A lysine on a loop of this target, a DUF1971 domain-containing protein from Alphaproteobacteria, meets the starting antibody Fv through backbone hydrogen bonds, packing and a salt bridge. Nothing here is measured: every structure and outcome is a computed prediction.

Target: MFDAATLPAALRADHSLKAGTWGLIQVLEGEVRLTYSDPHMTTVLKPGTPGRIGPQQVHFVEPLGPMKMRVEFYDRPPDG

Starting Fv: VH: EVQLVQSGAEVKKPGSSVKVSCKASGGSLGAAADSWVRQAPGQGLEWMGVIYAIYDITDYAQKFQGRVTITADESTSTAYMELSSLRSEDTAVYYCARIDLKLSDYAFKYWGQGTLVTVSS VL: NFMLTQPHSVSESPGKTVTISCTRSSGSITTKYVQWYQQRPGSAPTTVIYRNSNRASGVPDRFSGSIDSSSNSASLTISGLKTEDEADYYCQSNDDTSDYAVFGGGTKLTVL

Antibody residues are marked HC (heavy chain) or LC (light chain) and numbered sequentially along each chain; unmarked residues are the target's. The lysine is Lys18, held by CDR-H2 and framework HC Glu74. Nearby, HC Tyr55 rests against Leu11, His15, Leu17 and Phe73, while CDR-H3 and the light chain follow the target's N-terminal stretch.

Suppose we swap in HC D56F: is that an upgrade? No, it is a large predicted downgrade. HC Asp56 lies against Lys18, and the phenylalanine variant has no reliable pose. An acidic side chain plausibly suits the lysine better than a bulky ring does.

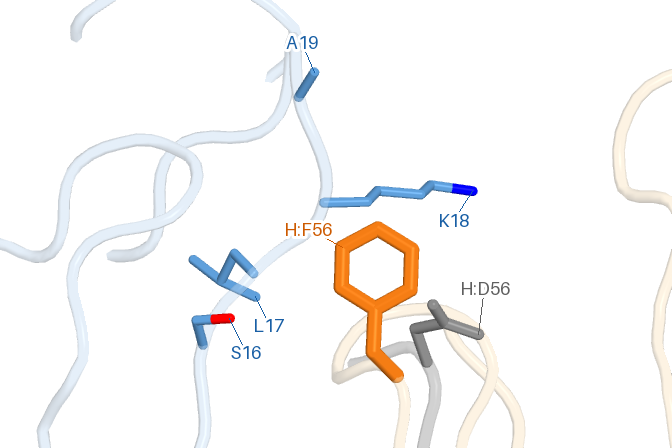
HC D56F, with the old side chain in gray, the new one in orange, and target residues Ser16 to Ala19 in blue. Each close-up shows one of several predicted models, with close polar atoms joined by dashes; the text follows the consensus of the predictions, so the two can differ.

Would HC Y55M with LC K32Y bind better or worse than the baseline, our best design so far? Worse, by prediction. The changes remove the HC Tyr55 ring and LC Lys32, which hydrogen-bonds to the Ala5 backbone but sits near the like-charged Arg12. The new pose is too uncertain to show which matters.

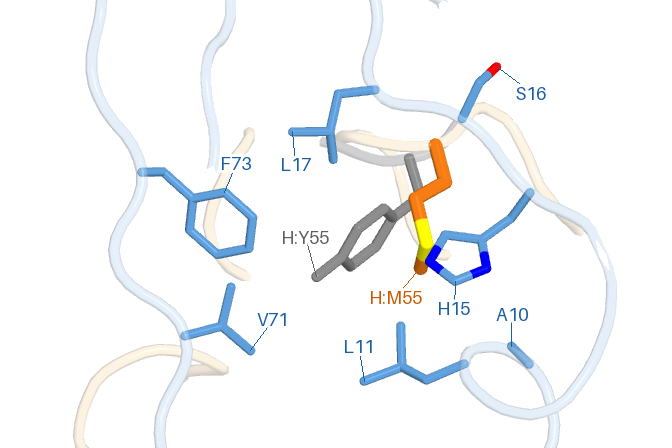
HC Y55M among target residues including Leu11, His15, Leu17 and Phe73.

Does HC G30R compromise binding? No, it is predicted to strengthen it. The CDR-H1 glycine has no steady contact, whereas arginine is long enough to hydrogen-bond to Thr21. HC Ile54 also gains contact with Leu17. The change joins the baseline.

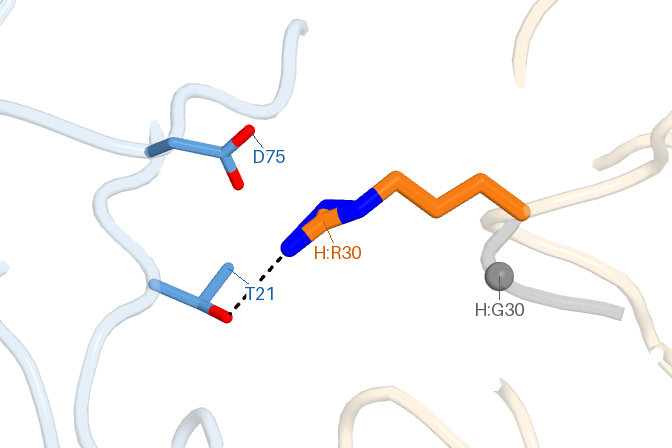
HC G30R beside target Thr21 and Asp75.

Would HC A53V with HC L101T loosen the antibody's hold? Yes, the modelled hold is far weaker. HC Ala53 makes a backbone hydrogen bond to Lys18, which valine only grazes. At HC position 101, leucine's greasy contact with Phe2 gives way to a backbone bond with Met1. Either loss could be responsible.

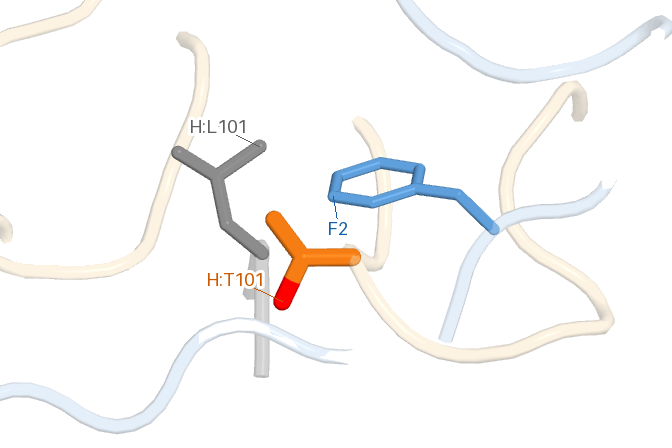
HC L101T beside target Phe2.

Does HC Y106G make the antibody stick better? Yes, predicted binding improves, and the change is kept. The tyrosine touches Thr6 in the starting design but has no steady contact in the baseline, and neither does glycine. HC Leu101 gains a backbone bond with Met1, while HC Ile54 leaves Leu17. The benefit may be indirect, perhaps a freer CDR-H3.

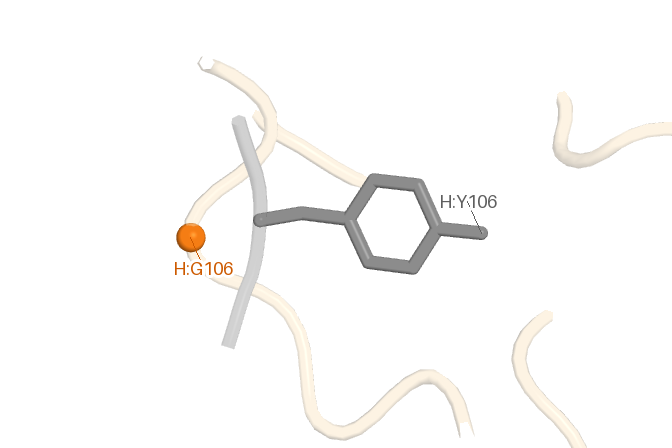
HC Y106G, with no target residue close enough to draw.

Does HC Y55H with HC D56S help or hurt? It hurts predicted binding badly. Histidine offers the Leu11 and Leu17 patch a smaller, more polar ring, and serine removes the charge beside Lys18. Both are plausible costs, though no dependable pose emerges.

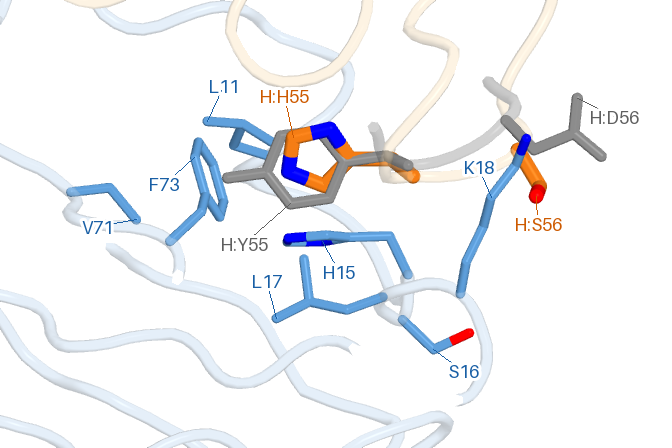
HC Y55H and D56S with target residues including Leu11, Leu17, Lys18 and Phe73.

Suppose we introduce HC R30S and HC K102D: an upgrade? No, a predicted downgrade. In the current baseline HC Arg30 forms a salt bridge with Asp75, whereas serine merely brushes Phe73. HC Asp102 makes a backbone bond with Met1, which the lysine hardly reaches, and HC Glu74 settles against Lys18. The lost bridge may outweigh those gains.

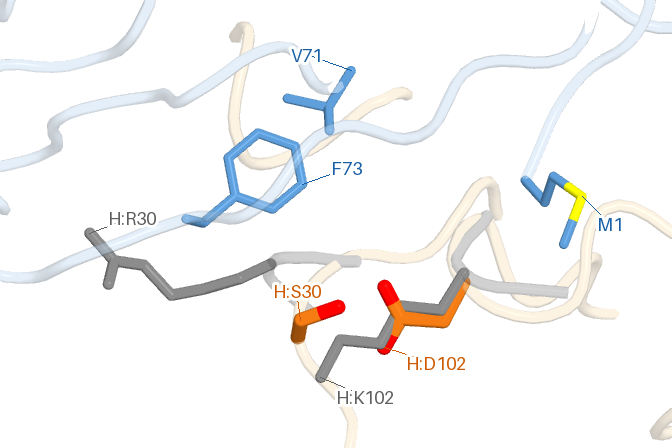
HC R30S and K102D near target Met1, Val71 and Phe73, with the old binder laid onto the new pose.

Would LC Y33F with LC D99K bind better or worse than the baseline? Far worse, the prediction says, with no trustworthy pose. LC Tyr33 lies along Asp3, Ala5 and Thr6 and hydrogen-bonds to Asp3; phenylalanine lacks its hydroxyl. LC Asp99 sits against Pro8 and Ala9 and bonds to the backbone of Ala9 and Ala10, a role that a long, positive lysine probably fills poorly.

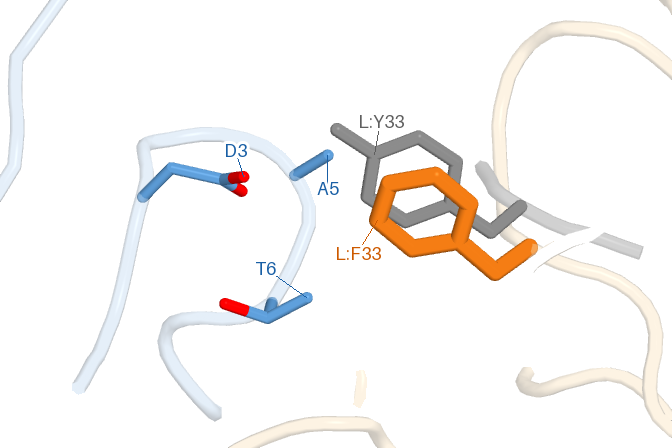
LC Y33F beside target Asp3, Ala5 and Thr6.

Does HC D56F compromise binding on the updated baseline? Yes, predicted binding again falls sharply. This time phenylalanine is seen against Lys18, just as aspartate is, which suggests that contact alone cannot replace a small, negative side chain.

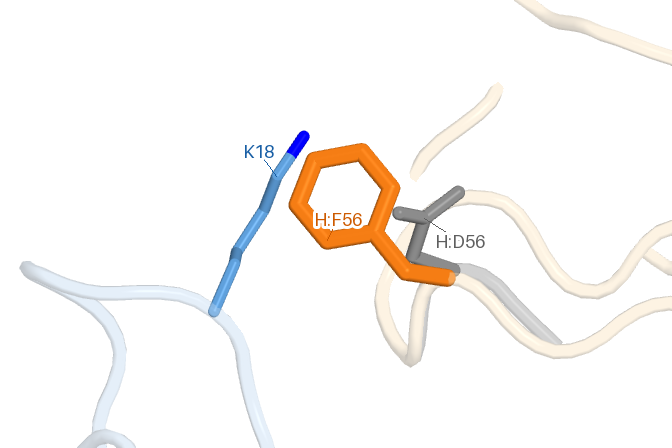
HC D56F beside target Lys18.

Would HC R30Q with HC Y55F weaken the hold? Yes, the expected loss is large. Glutamine gives up the Asp75 salt bridge and only skims Phe73. HC Phe55 keeps the tyrosine's packing partners, and HC Glu74 gains packing with Lys18, but HC Leu101 loses its Met1 bond. The missing charge is a suspect, though the missing hydroxyl cannot be cleared.

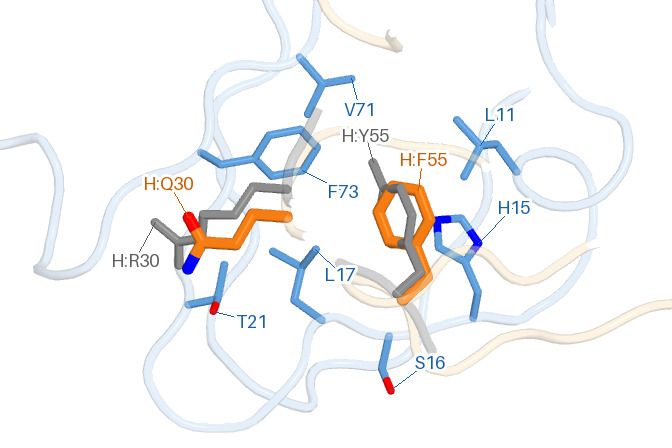
HC Y55F and R30Q with target residues including Leu11, His15, Thr21 and Phe73.

Do HC A31N and HC A53P make the antibody stick better? Yes, computed binding improves, and both carry forward. Asparagine reaches Phe73, where the baseline's alanine no longer has steady contact. Proline preserves the backbone bond to Lys18 and may stiffen CDR-H2 in a useful shape. The credit belongs to the pair.

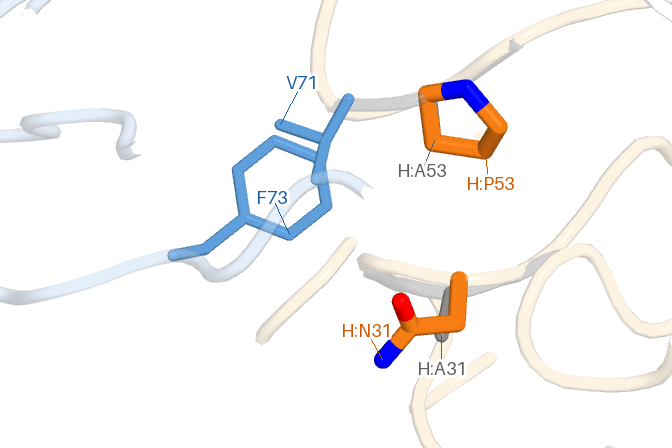
HC A53P and A31N near target Val71 and Phe73.

Does HC I57E help or hurt? Neither: predicted binding is about the same, and isoleucine stays. Glutamate keeps the His15 contact and drops the one with Ala10, suggesting some tolerance at this CDR-H2 position.

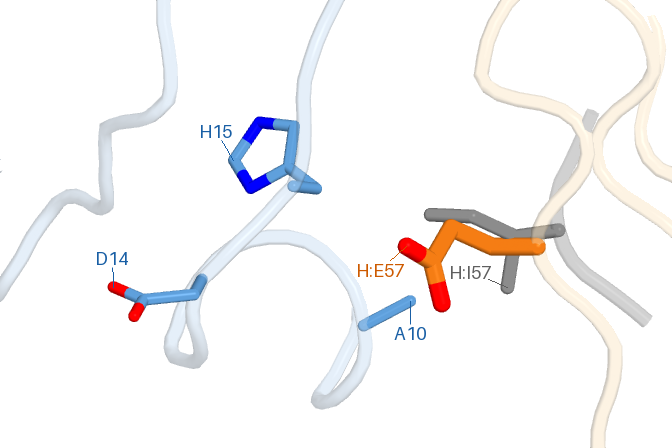
HC I57E beside target Ala10, Asp14 and His15.

Suppose HC I54V and HC S104G go in together: is that an upgrade? Yes, a predicted upgrade, and both enter the baseline. Valine retains the Lys18 backbone bond and Phe73 contact, letting go of Thr21. Glycine trades serine's Met1 contact for a backbone bond to Thr6, and backbone bonding with Met1 shifts from HC Leu101 to HC Lys102 and HC Leu103. Glycine's flexibility may help CDR-H3 fit, though the trial does not isolate it.

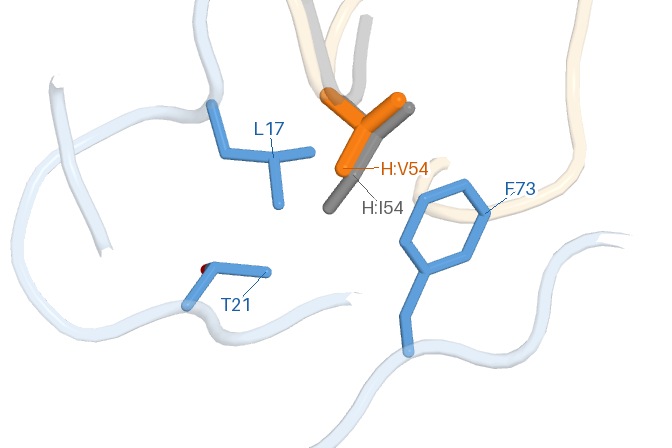
HC I54V beside target Leu17, Thr21 and Phe73.

Would HC R30Y with HC L103F bind better or worse? Far worse, as modelled. Tyrosine keeps the Phe73 contact that arginine now makes, but loses the Asp75 bridge. HC Phe103 gives up leucine's backbone bond with Met1. Bonds from HC Pro53 to Lys18 and HC Gly104 to Thr6 also disappear, and new contacts from HC Glu74 and HC Leu101 apparently do not compensate.

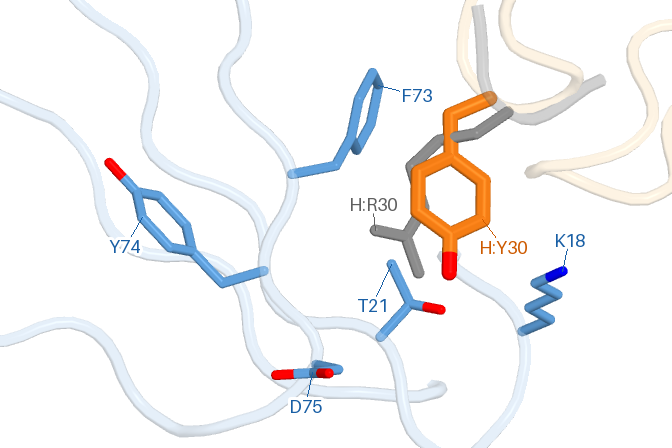
HC R30Y with target residues including Thr21, Phe73 and Asp75.

Does HC R30S with LC D99S compromise binding? Yes, severely, by prediction. HC Ser30 touches Phe73 without bridging to Asp75, and LC Ser99 loses the bonds to Ala9 and Ala10, scarcely reaching Pro8. LC Thr97 picks up Ala9, but HC Tyr52 leaves Ala10 and HC Asp56 leaves Lys18, hinting at a wider shift.

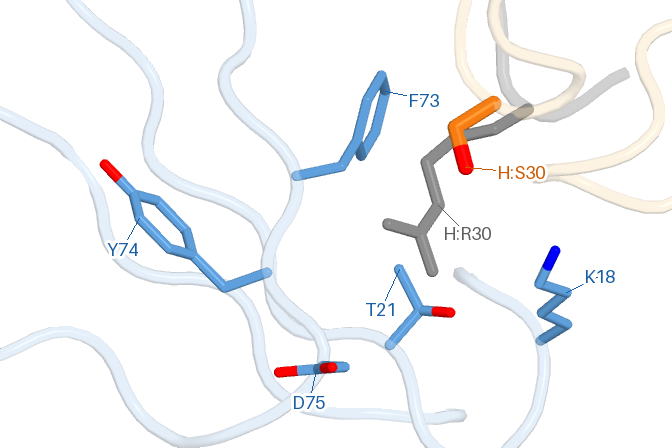
HC R30S with target residues including Thr21, Phe73 and Asp75.

Would HC D56I with HC G104A loosen the hold? Yes, the predicted hold is weaker. Isoleucine still meets Lys18, but without a charge, and HC Pro53 loses its bond there. Alanine exchanges the Thr6 bond for contact with Met1, whose backbone bonding reverts from HC Lys102 and HC Leu103 to HC Leu101. Either change could explain the drop.

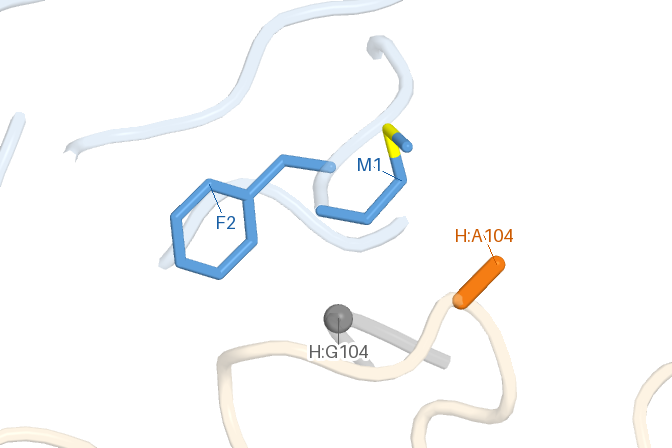
HC G104A beside target Met1 and Phe2.

The best design of the series carries HC G30R, A31N, A53P, I54V, S104G and Y106G, with the light chain unchanged. It is predicted to bind far better than the start, through a confidently modelled interface.

Best design: VH: EVQLVQSGAEVKKPGSSVKVSCKASGGSLRNAADSWVRQAPGQGLEWMGVIYPVYDITDYAQKFQGRVTITADESTSTAYMELSSLRSEDTAVYYCARIDLKLGDGAFKYWGQGTLVTVSS VL: NFMLTQPHSVSESPGKTVTISCTRSSGSITTKYVQWYQQRPGSAPTTVIYRNSNRASGVPDRFSGSIDSSSNSASLTISGLKTEDEADYYCQSNDDTSDYAVFGGGTKLTVL

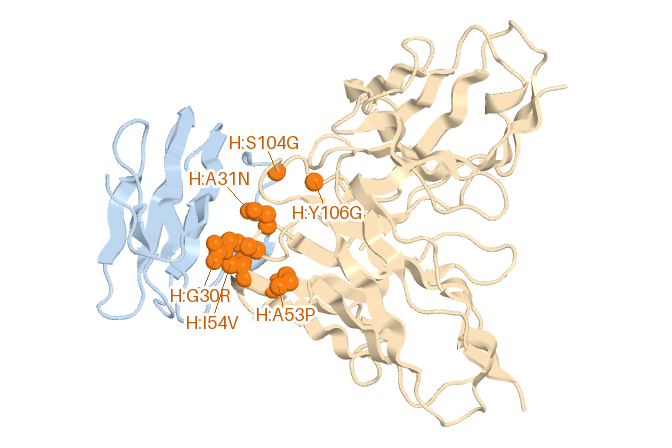
The final complex, with the target in pale blue, the binder in pale orange, and side chains that differ from the start as orange spheres.

So what does this target want? The predictions favor complementary charges: a long, positive HC Arg30 reaching Asp75, and acidic HC Asp56 and HC Glu74 beside Lys18. Single changes support the first two, while HC Glu74 is untested. CDR-H2 supplies backbone bonds to Lys18 from compact HC Pro53 and HC Val54, along with the HC Tyr55 ring against the largely hydrophobic patch.

Along the target's N-terminal stretch, the favored design has glycines at HC positions 104 and 106, CDR-H3 backbone bonds to Met1 and Thr6, and hydrophobic HC Leu101 on Phe2. It also keeps the hydrogen-bonding side chains of LC Tyr33 and LC Asp99.

The clearest thing to avoid is phenylalanine at HC position 56. Every variant replacing HC Arg30, HC Tyr55 or LC Asp99 is also predicted to bind worse, although each carries a second change. HC position 57 looks more forgiving, accepting either isoleucine or glutamate.